Mutating a nanobody against bis(5'-nucleosyl)-tetraphosphatase

The target is the symmetrical bis(5'-nucleosyl)-tetraphosphatase from Eubacteriales.

Target sequence: MDERYLEIQTLLKKNLKKERYEHTLGVMYTAASLAMCHSANLHQAMLAGLLHDCGKYGTSKEQIERCKEKEISLTDAERMMPSLVHAKLGAYLAEYEYGIADDEILSAIRFHTTGRPEMTLLEKIIYIADYIEPGRREIPGLSAIRAAAFHNIDRAVALSAKGTIEYLNTAGKPIDAMTIETYAYYKKEETK

Starting nanobody, numbered sequentially along the chain: EVQLVESGGGLVQAGGSLRLSCAASGSFSRYLLMRWYRQAPGKQRELVASIILDTLTFYVDSVKGRFTISRDNAENTLYLQMNSLKPEDTAVYYCWDQRFYGSDGDYWGQGTQVTVSS

Predicted starting complex, target first:
């Protein structure tokens, strides 16, 4: 194992709650498996997976304050959506505190919660790995999404985006425009 | 100024139909999340239906197959078609528009009363 991964893991274990850290490892190895399956860059997938939630510690309020301290601007909509806050903060921390210079990795971290239209393969891999990693509790449709992830990753994106929308709706929560745009772009893949 | 104006409620016999309307300020886009909620006497407000992308819809189980949410983006109007009404559907019905969601709570109009007699 590259010594860089061990250093990053040590820092993450210190900063993240135990369950978040275990999820992070699950995402890293799931992303690696997807990268091997889809012929994506293995090291990019592992690093992006390992760092995807590096901004997710403390309360949402504390994460917003951390953004202010680091001069990361947040829109009013972003402040109201914790998933947008930690993804934006995480991309900043990955770049400036974890030394990641690879814009593809940073983009995959930035968009891992919402996706976006026309995602790169790495972005799809991290988006999906976050949803399907082995530690996830069983939810309706998870088995189908896991299967799709290894056969048709665009269909897995569509199913995951739809599942996210359904969850947020049932929870009575707002749904950010980018999540809706992601589903709108990929929904044609649902029936393939 | 925020405006959410529900209309179309009334008294109807069980098995009947009603169509609710909600006029909301500002132009609708296909990405706009809108919902219908209802609140029966002594109960909490509950989700009834949601619509996104004009055609992606969600319903609480108790209304599936009986209620249809839709909207007309040219008229900036949200609809709820309610068929096969039951006494348990009796409630004040509220529309909800994500544009007016805030950290200090959601904006709610006055609602429209639906009463279903047996």
């Amino acid at each position: 194992m590259d010594e860089r991964y061990l250093e990053i893991q040590t820092l993450l274990k210190k900063n993240l709650k135990k369950e978040r850290y275990e999820h992070t490892l699950g995402v890293m190895y799931t992303a690696a498996s997807l990268a091997m399956c889809h012929s994506a860059n293995l090291h990019q997938a592992m690093l992006a997976g390992l760092l995807h939630d590096c901004g997710k510690y403390g309360t949402s309020k504390e994460q917003i304050e951390r953004c202010k301290e680091k001069e990361i601007s947040l829109t009013d909509a972003e402040r109201m959506m914790p998933s947008l806050v930690h993804a934006k903060l995480g991309a900043y921390l990955a770049e400036y505190e974890y030394g990641i210079a690879d814009d593809e990795i940073l983009s995959a971290i930035r968009f891992h919660t919402t996706g976006r239209p026309e995602m790169t393969l790495l972005e799809k891999i991290i988006y999906i790995a976050d949803y399907i990693e082995p530690g996830r509790r069983e939810i309706p449709g998870l088995s189908a999404i896991r299967a799709a992830a290894f056969h048709n990753i665009d269909r897995a994106v569509a199913l995951s985006a739809k599942g996210t929308i359904e969850y947020l709706n049932t929870a009575g929560k707002p749904i950010d425009a980018m999540t809706i745009e992601t589903y709108a772009y990929y929904k044609k893949e649902e029936t393939k | 100024e925020v405006q959410l104006v529900e209309s179309g409620g009334g008294l109807v016999q069980a098995g009947g139909s009603l169509r609710l309307s909600c006029a909301a300020s500002g132009s609708f886009s296909r990405y706009l999340l809108m919902r219908w909620y209802r609140q029966a006497p002594g109960k909490q407000r509950e989700l009834v239906a949601s619509i996104i992308l004009d055609t992606l819809t969600f319903y609480v189980d108790s209304v599936k197959g009986r209620f249809t949410i839709s909207r007309d983006n040219a008229e900036n109007t949200l609809y709820l078609q309610m068929n096969s009404l039951k006494p348990e559907d009796t409630a004040v019905y509220y529309c909800w528009d994500q544009r007016f969601y805030g950290s200090d709570g959601d904006y709610w109009g006055q609602g429209t009363q639906v009463t279903v007699s047996s």

All structures and binding changes here were predicted by a computational model, and none was measured.

The first step was S103→D in the nanobody's CDR3, where serine only grazed the target's M80. Predicted affinity was essentially unchanged. Aspartate made the same marginal contact, probably too slight for its charge to matter. The starting design remained the parent, the best design so far.

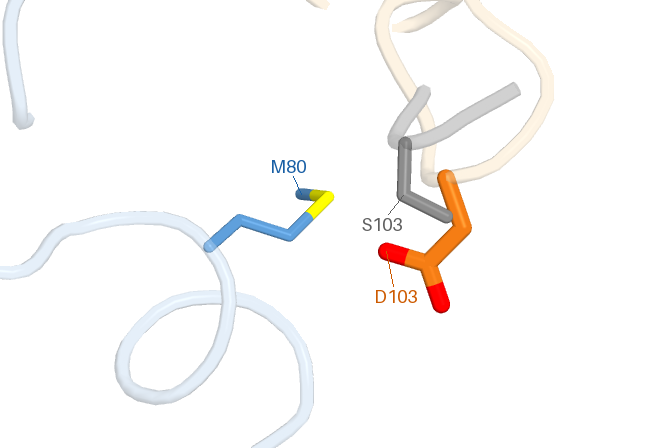
S103→D beside the target's M80, with the old side chain in gray, the new one in orange and target residues in blue. Each close-up shows one of several predicted models, with close polar atoms joined by dashes; only those that persist from model to model count as bonds in the text.

R35→N changed a CDR1 arginine that hydrogen-bonded to the target's N169 and to the backbone of G172 and K173, while resting against G172. Predicted affinity was lower, and the mutation was dropped. The model found no reliable binding pose. Asparagine can form hydrogen bonds, but it is probably too short to reach the same partners.

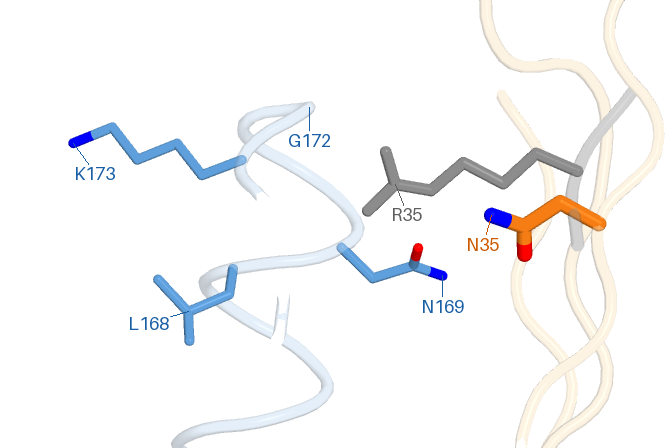
R35→N with the target's L168, N169, G172 and K173.

The next step combined L53→W/Q98→W. In CDR2, L53 lay against the target's I180, Y183 and A184. In CDR3, Q98 touched the target's P174 and I175 and hydrogen-bonded to the I175 backbone. The predicted effect was strongly negative, so neither was kept. The complex could not be modelled with confidence. Either bulky ring might have crowded the interface, but their effects could not be separated.

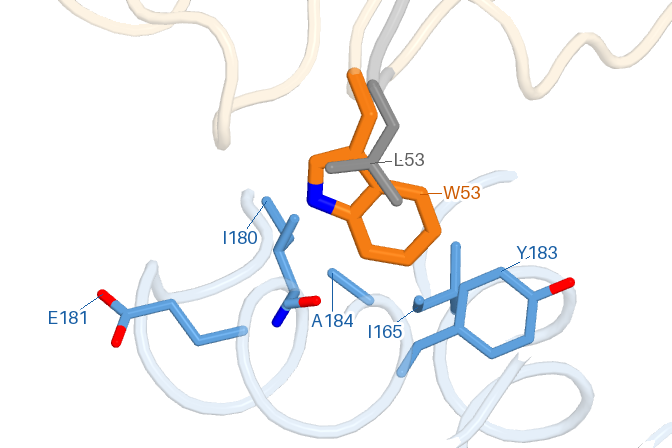
L53→W, laid onto the parent's pose, with the target's I165, I180, E181, Y183 and A184.

R35→Q again replaced the arginine that bonded to the target's N169, G172 and K173. Predicted affinity came out lower, and the parent stayed. Again there was no dependable pose. Glutamine is longer than asparagine, but still lacks the reach and the charged guanidinium group that probably let arginine bridge several acceptors.

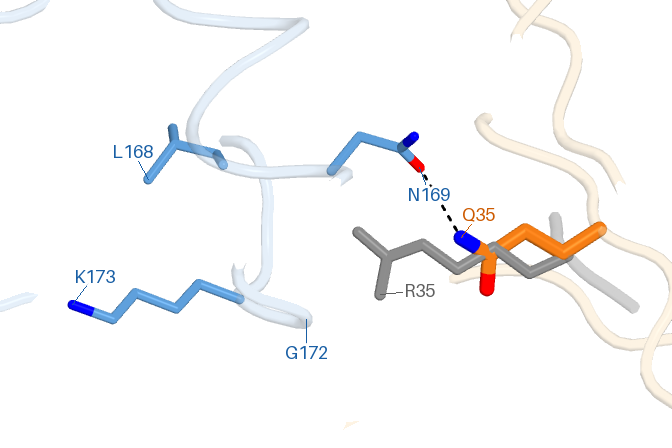
R35→Q with the target's L168, N169, G172 and K173.

R35→F put an aromatic ring in place of the same hydrogen-bonding arginine. Predicted affinity was much lower, and the mutation was discarded. The binder's placement became uncertain. Phenylalanine has no hydrogen-bond donor in its side chain, which likely left the target's polar groups without a partner.

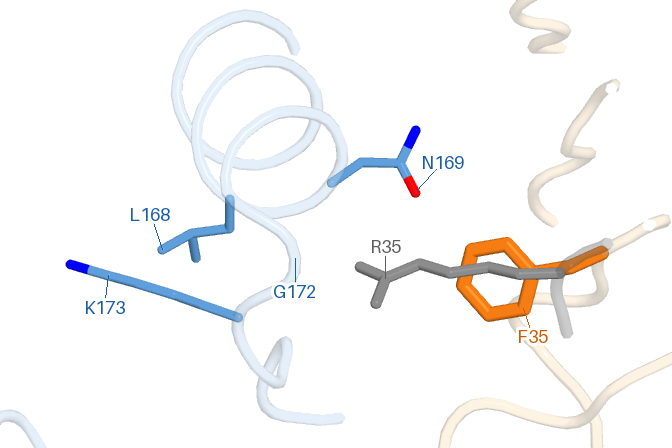
R35→F with the target's L168, N169, G172 and K173.

R35→E reversed the charge facing the target's N169 and the G172 and K173 backbone. This had a large negative predicted effect, and arginine was retained. No convincing pose emerged. Backbone carbonyl oxygens accept hydrogen bonds, as glutamate does, so the two would be expected to pair poorly.

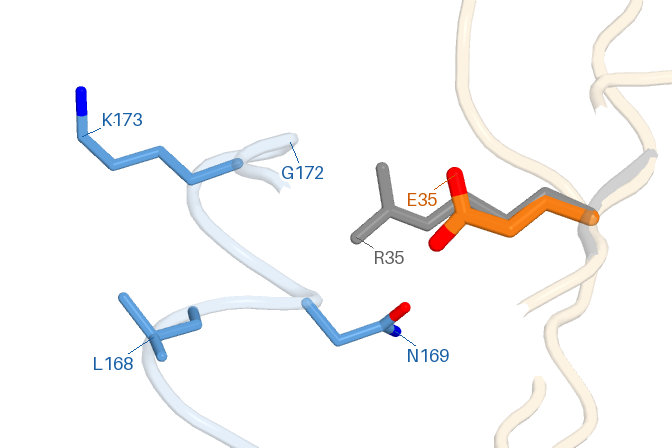
R35→E, laid onto the parent's pose, with the target's L168, N169, G172 and K173.

S103→W returned to the serine that skimmed the target's M80. The predicted effect was neutral, leaving the parent as it was. Tryptophan did settle against M80, but extra contact at this apparently peripheral spot brought no evident benefit.

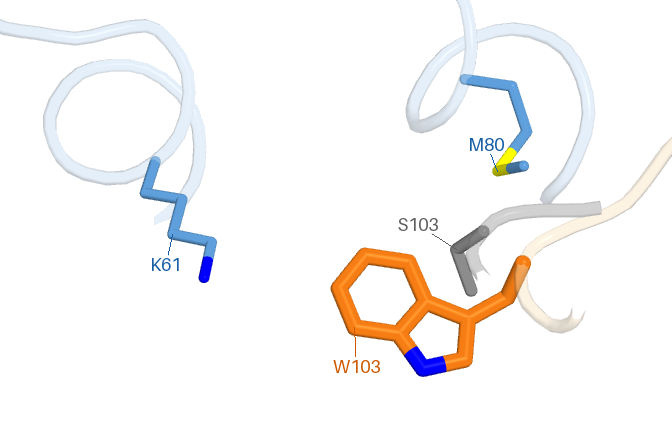
S103→W with the target's K61 and M80.

T55→D altered a CDR2 threonine that only brushed the target's K187. Predicted affinity was much higher, and this design became the parent. D55 formed a salt bridge with K187. The gain probably came from giving the lysine an oppositely charged partner, using a side chain of much the same size as before.

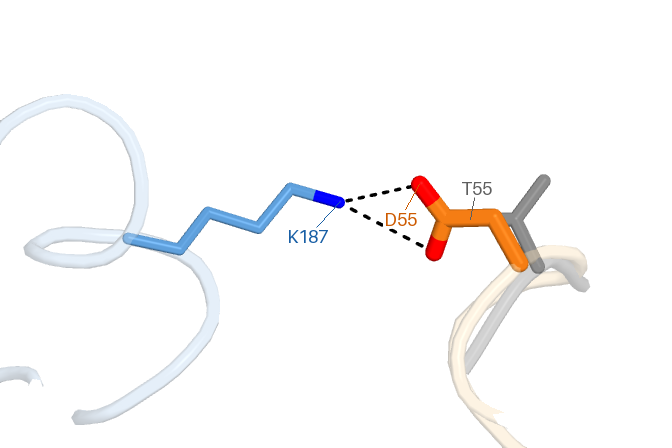
T55→D with the target's K187.

Next came F58→L/S103→E. In CDR2, F58 rested on the target's I165, E166 and N169, while S103 had its faint contact with M80. The predicted effect was positive, and both mutations were carried forward. L58 kept E166 and N169 but lost I165, and E103 lay against M80. Leucine may have fitted the helix surface more comfortably, though neither mutation was tested alone.

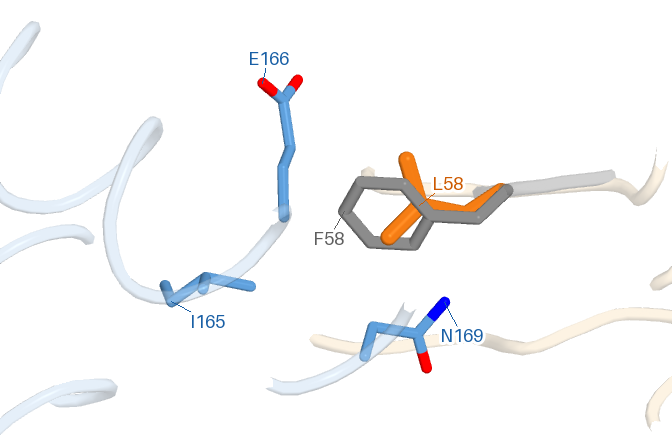
F58→L with the target's I165, E166 and N169.

Y31→R replaced a CDR1 tyrosine that lay against the target's I180, E181 and A184. Predicted affinity stayed about level, so the parent kept tyrosine. Arginine touched I180 and formed a salt bridge with E181, but lost A184. The new charge pair may merely have offset the ring's packing, a reminder that a salt bridge need not bring a net gain.

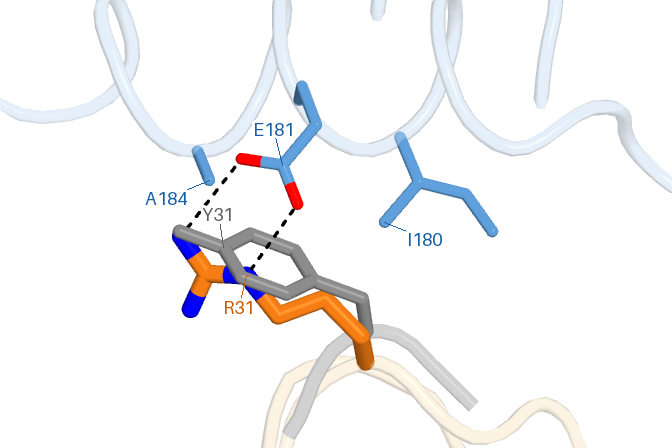
Y31→R with the target's I180, E181 and A184.

I52→V/L56→A shortened two CDR2 side chains. I52 touched the target's I180, and L56 touched its I165 and Y183. Predicted affinity fell sharply, and the pair was rejected. The model could no longer place the binder reliably. Removing carbon from this hydrophobic patch plausibly left gaps, although either mutation could have been responsible.

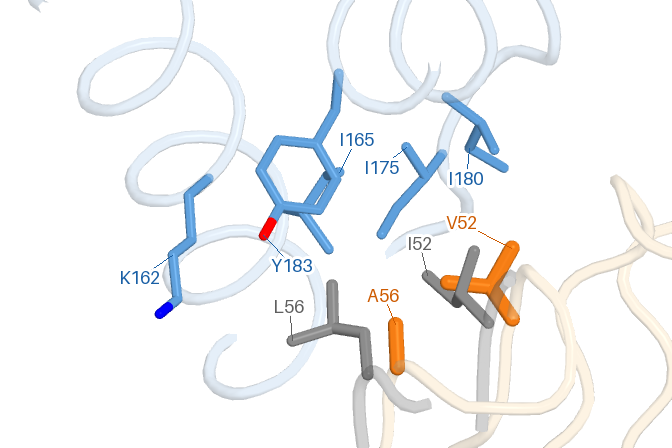
I52→V/L56→A with the target's K162, I165, I175, I180 and Y183.

Y31→V/R35→Y changed both the tyrosine on the target's I180, E181 and A184 and the arginine bonded to N169, G172 and K173. The predicted effect was heavily negative, and the parent stood. No trustworthy pose was found. Losing R35 could explain this, given the earlier substitutions there, but the smaller valine may also have contributed.

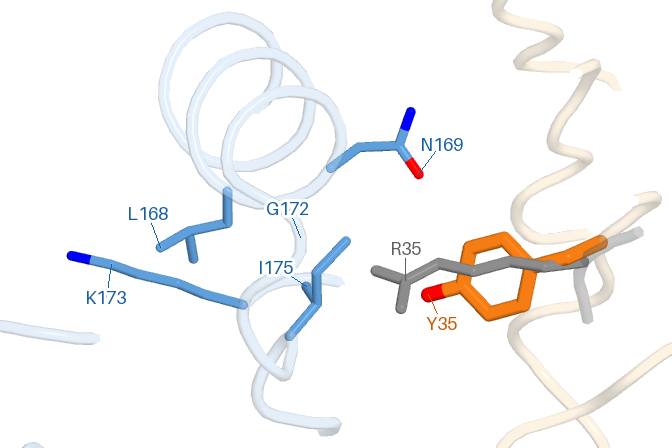
R35→Y with the target's L168, N169, G172, K173 and I175.

D55→H exchanged the aspartate paired with the target's K187. The result was a much lower predicted affinity, so aspartate stayed. Histidine still touched K187 but made no salt bridge. Together with the earlier threonine, this suggested that negative charge mattered more here than contact alone.

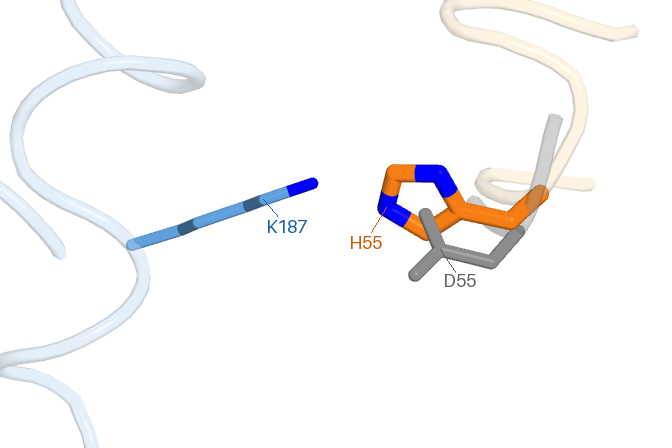
D55→H with the target's K187.

L53→P/E103→D replaced the leucine on the target's I180, Y183 and A184 and the glutamate on M80. Predicted affinity was far lower, and neither mutation was taken up. P53 made no lasting contact, and D103 only grazed M80. The binder's Y101 also lost M80, while its R30 no longer sat near the like-charged K187. Proline was the likelier cause, since it removed leucine's packing and could have distorted CDR2, but it was not tested alone.

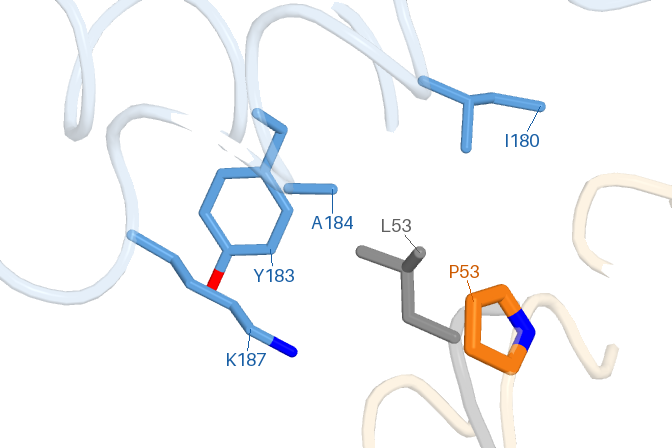
L53→P with the target's I180, Y183, A184 and K187.

Q98→R/E103→D changed the glutamine that touched the target's P174 and bonded to the I175 backbone, along with the glutamate on M80. Predicted affinity was higher, making this the new parent. Neither new residue held a consistent target contact, but the pose shifted. The binder's R30 left the like-charged K187 and formed a salt bridge with E181. Its L32 gained contact with I180 and its I52 with I165, while Y31 lost I180 and E181. The benefit probably came from this rearrangement, though the contacts did not show how either mutation caused it.

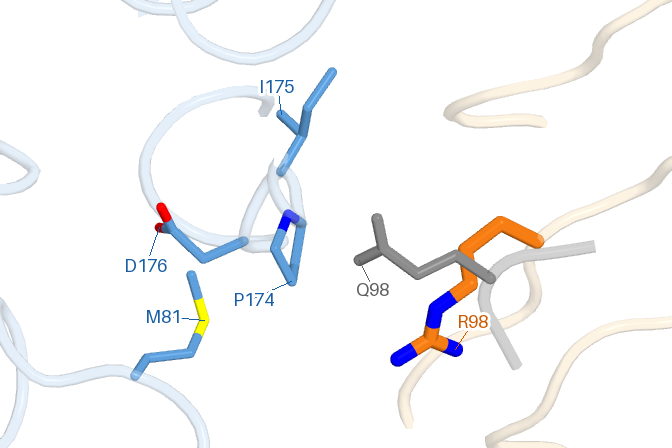
Q98→R with the target's M81, P174, I175 and D176.

F100→L replaced a CDR3 phenylalanine lying across the target's D176, A177 and I180. The predicted effect was large and negative, and phenylalanine was kept. Leucine made only glancing contact with I175, A177 and I180. It was apparently too small to cover the surface that the flat ring had occupied.

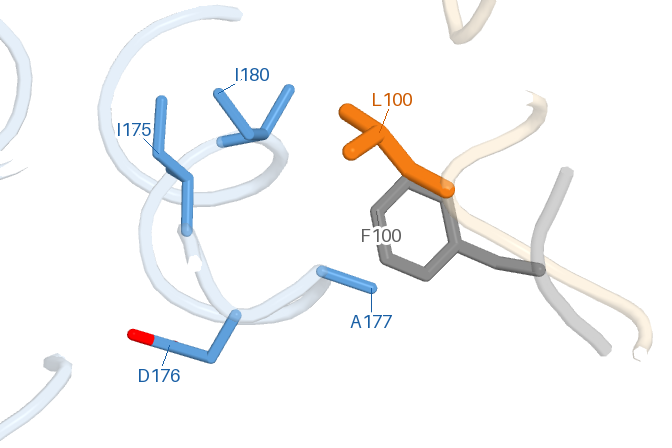
F100→L with the target's I175, D176, A177 and I180.

The best design overall carried T55→D/F58→L/Q98→R/S103→D. Its interface was modelled with confidence, and its predicted affinity was much higher than that of the starting nanobody.

Final sequence: EVQLVESGGGLVQAGGSLRLSCAASGSFSRYLLMRWYRQAPGKQRELVASIILDDLTLYVDSVKGRFTISRDNAENTLYLQMNSLKPEDTAVYYCWDRRFYGDDGDYWGQGTQVTVSS

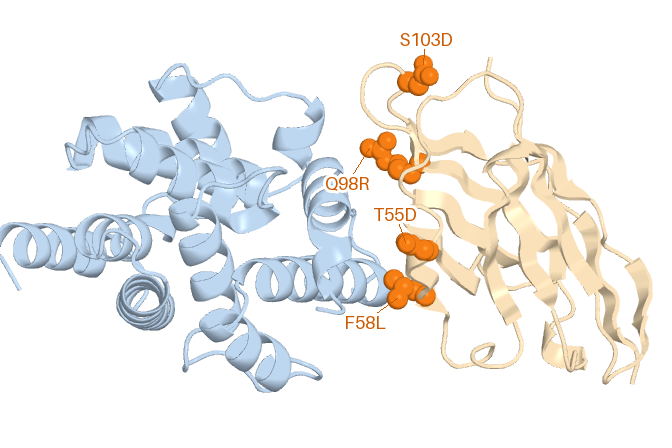
The final complex, with the target in pale blue, the binder in pale orange and side chains that differ from the start as orange spheres.

Against this target, the predictions favor hydrophobic coverage of I165, I175, I180, Y183 and A184. The binder supplied it through L32, L33, I52, L53 and L56, with the ring of F100 over A177 and I180 and with L58 beside E166 and N169. They also favor well-matched polar partners around that patch. The clearest were an acidic residue at binder position 55 for the target's K187 and arginine at 35, which shared the target's N169 with S50. The binder's R30 and Y101 provided partners for the target's E181.

The predictions argue against replacing R35, removing the charge at 55 or shrinking F100. Less certainly, because those mutations came in pairs, they argue against trimming I52 and L56 or putting tryptophan or proline at 53. Added contact with the target's M80 offered little on its own.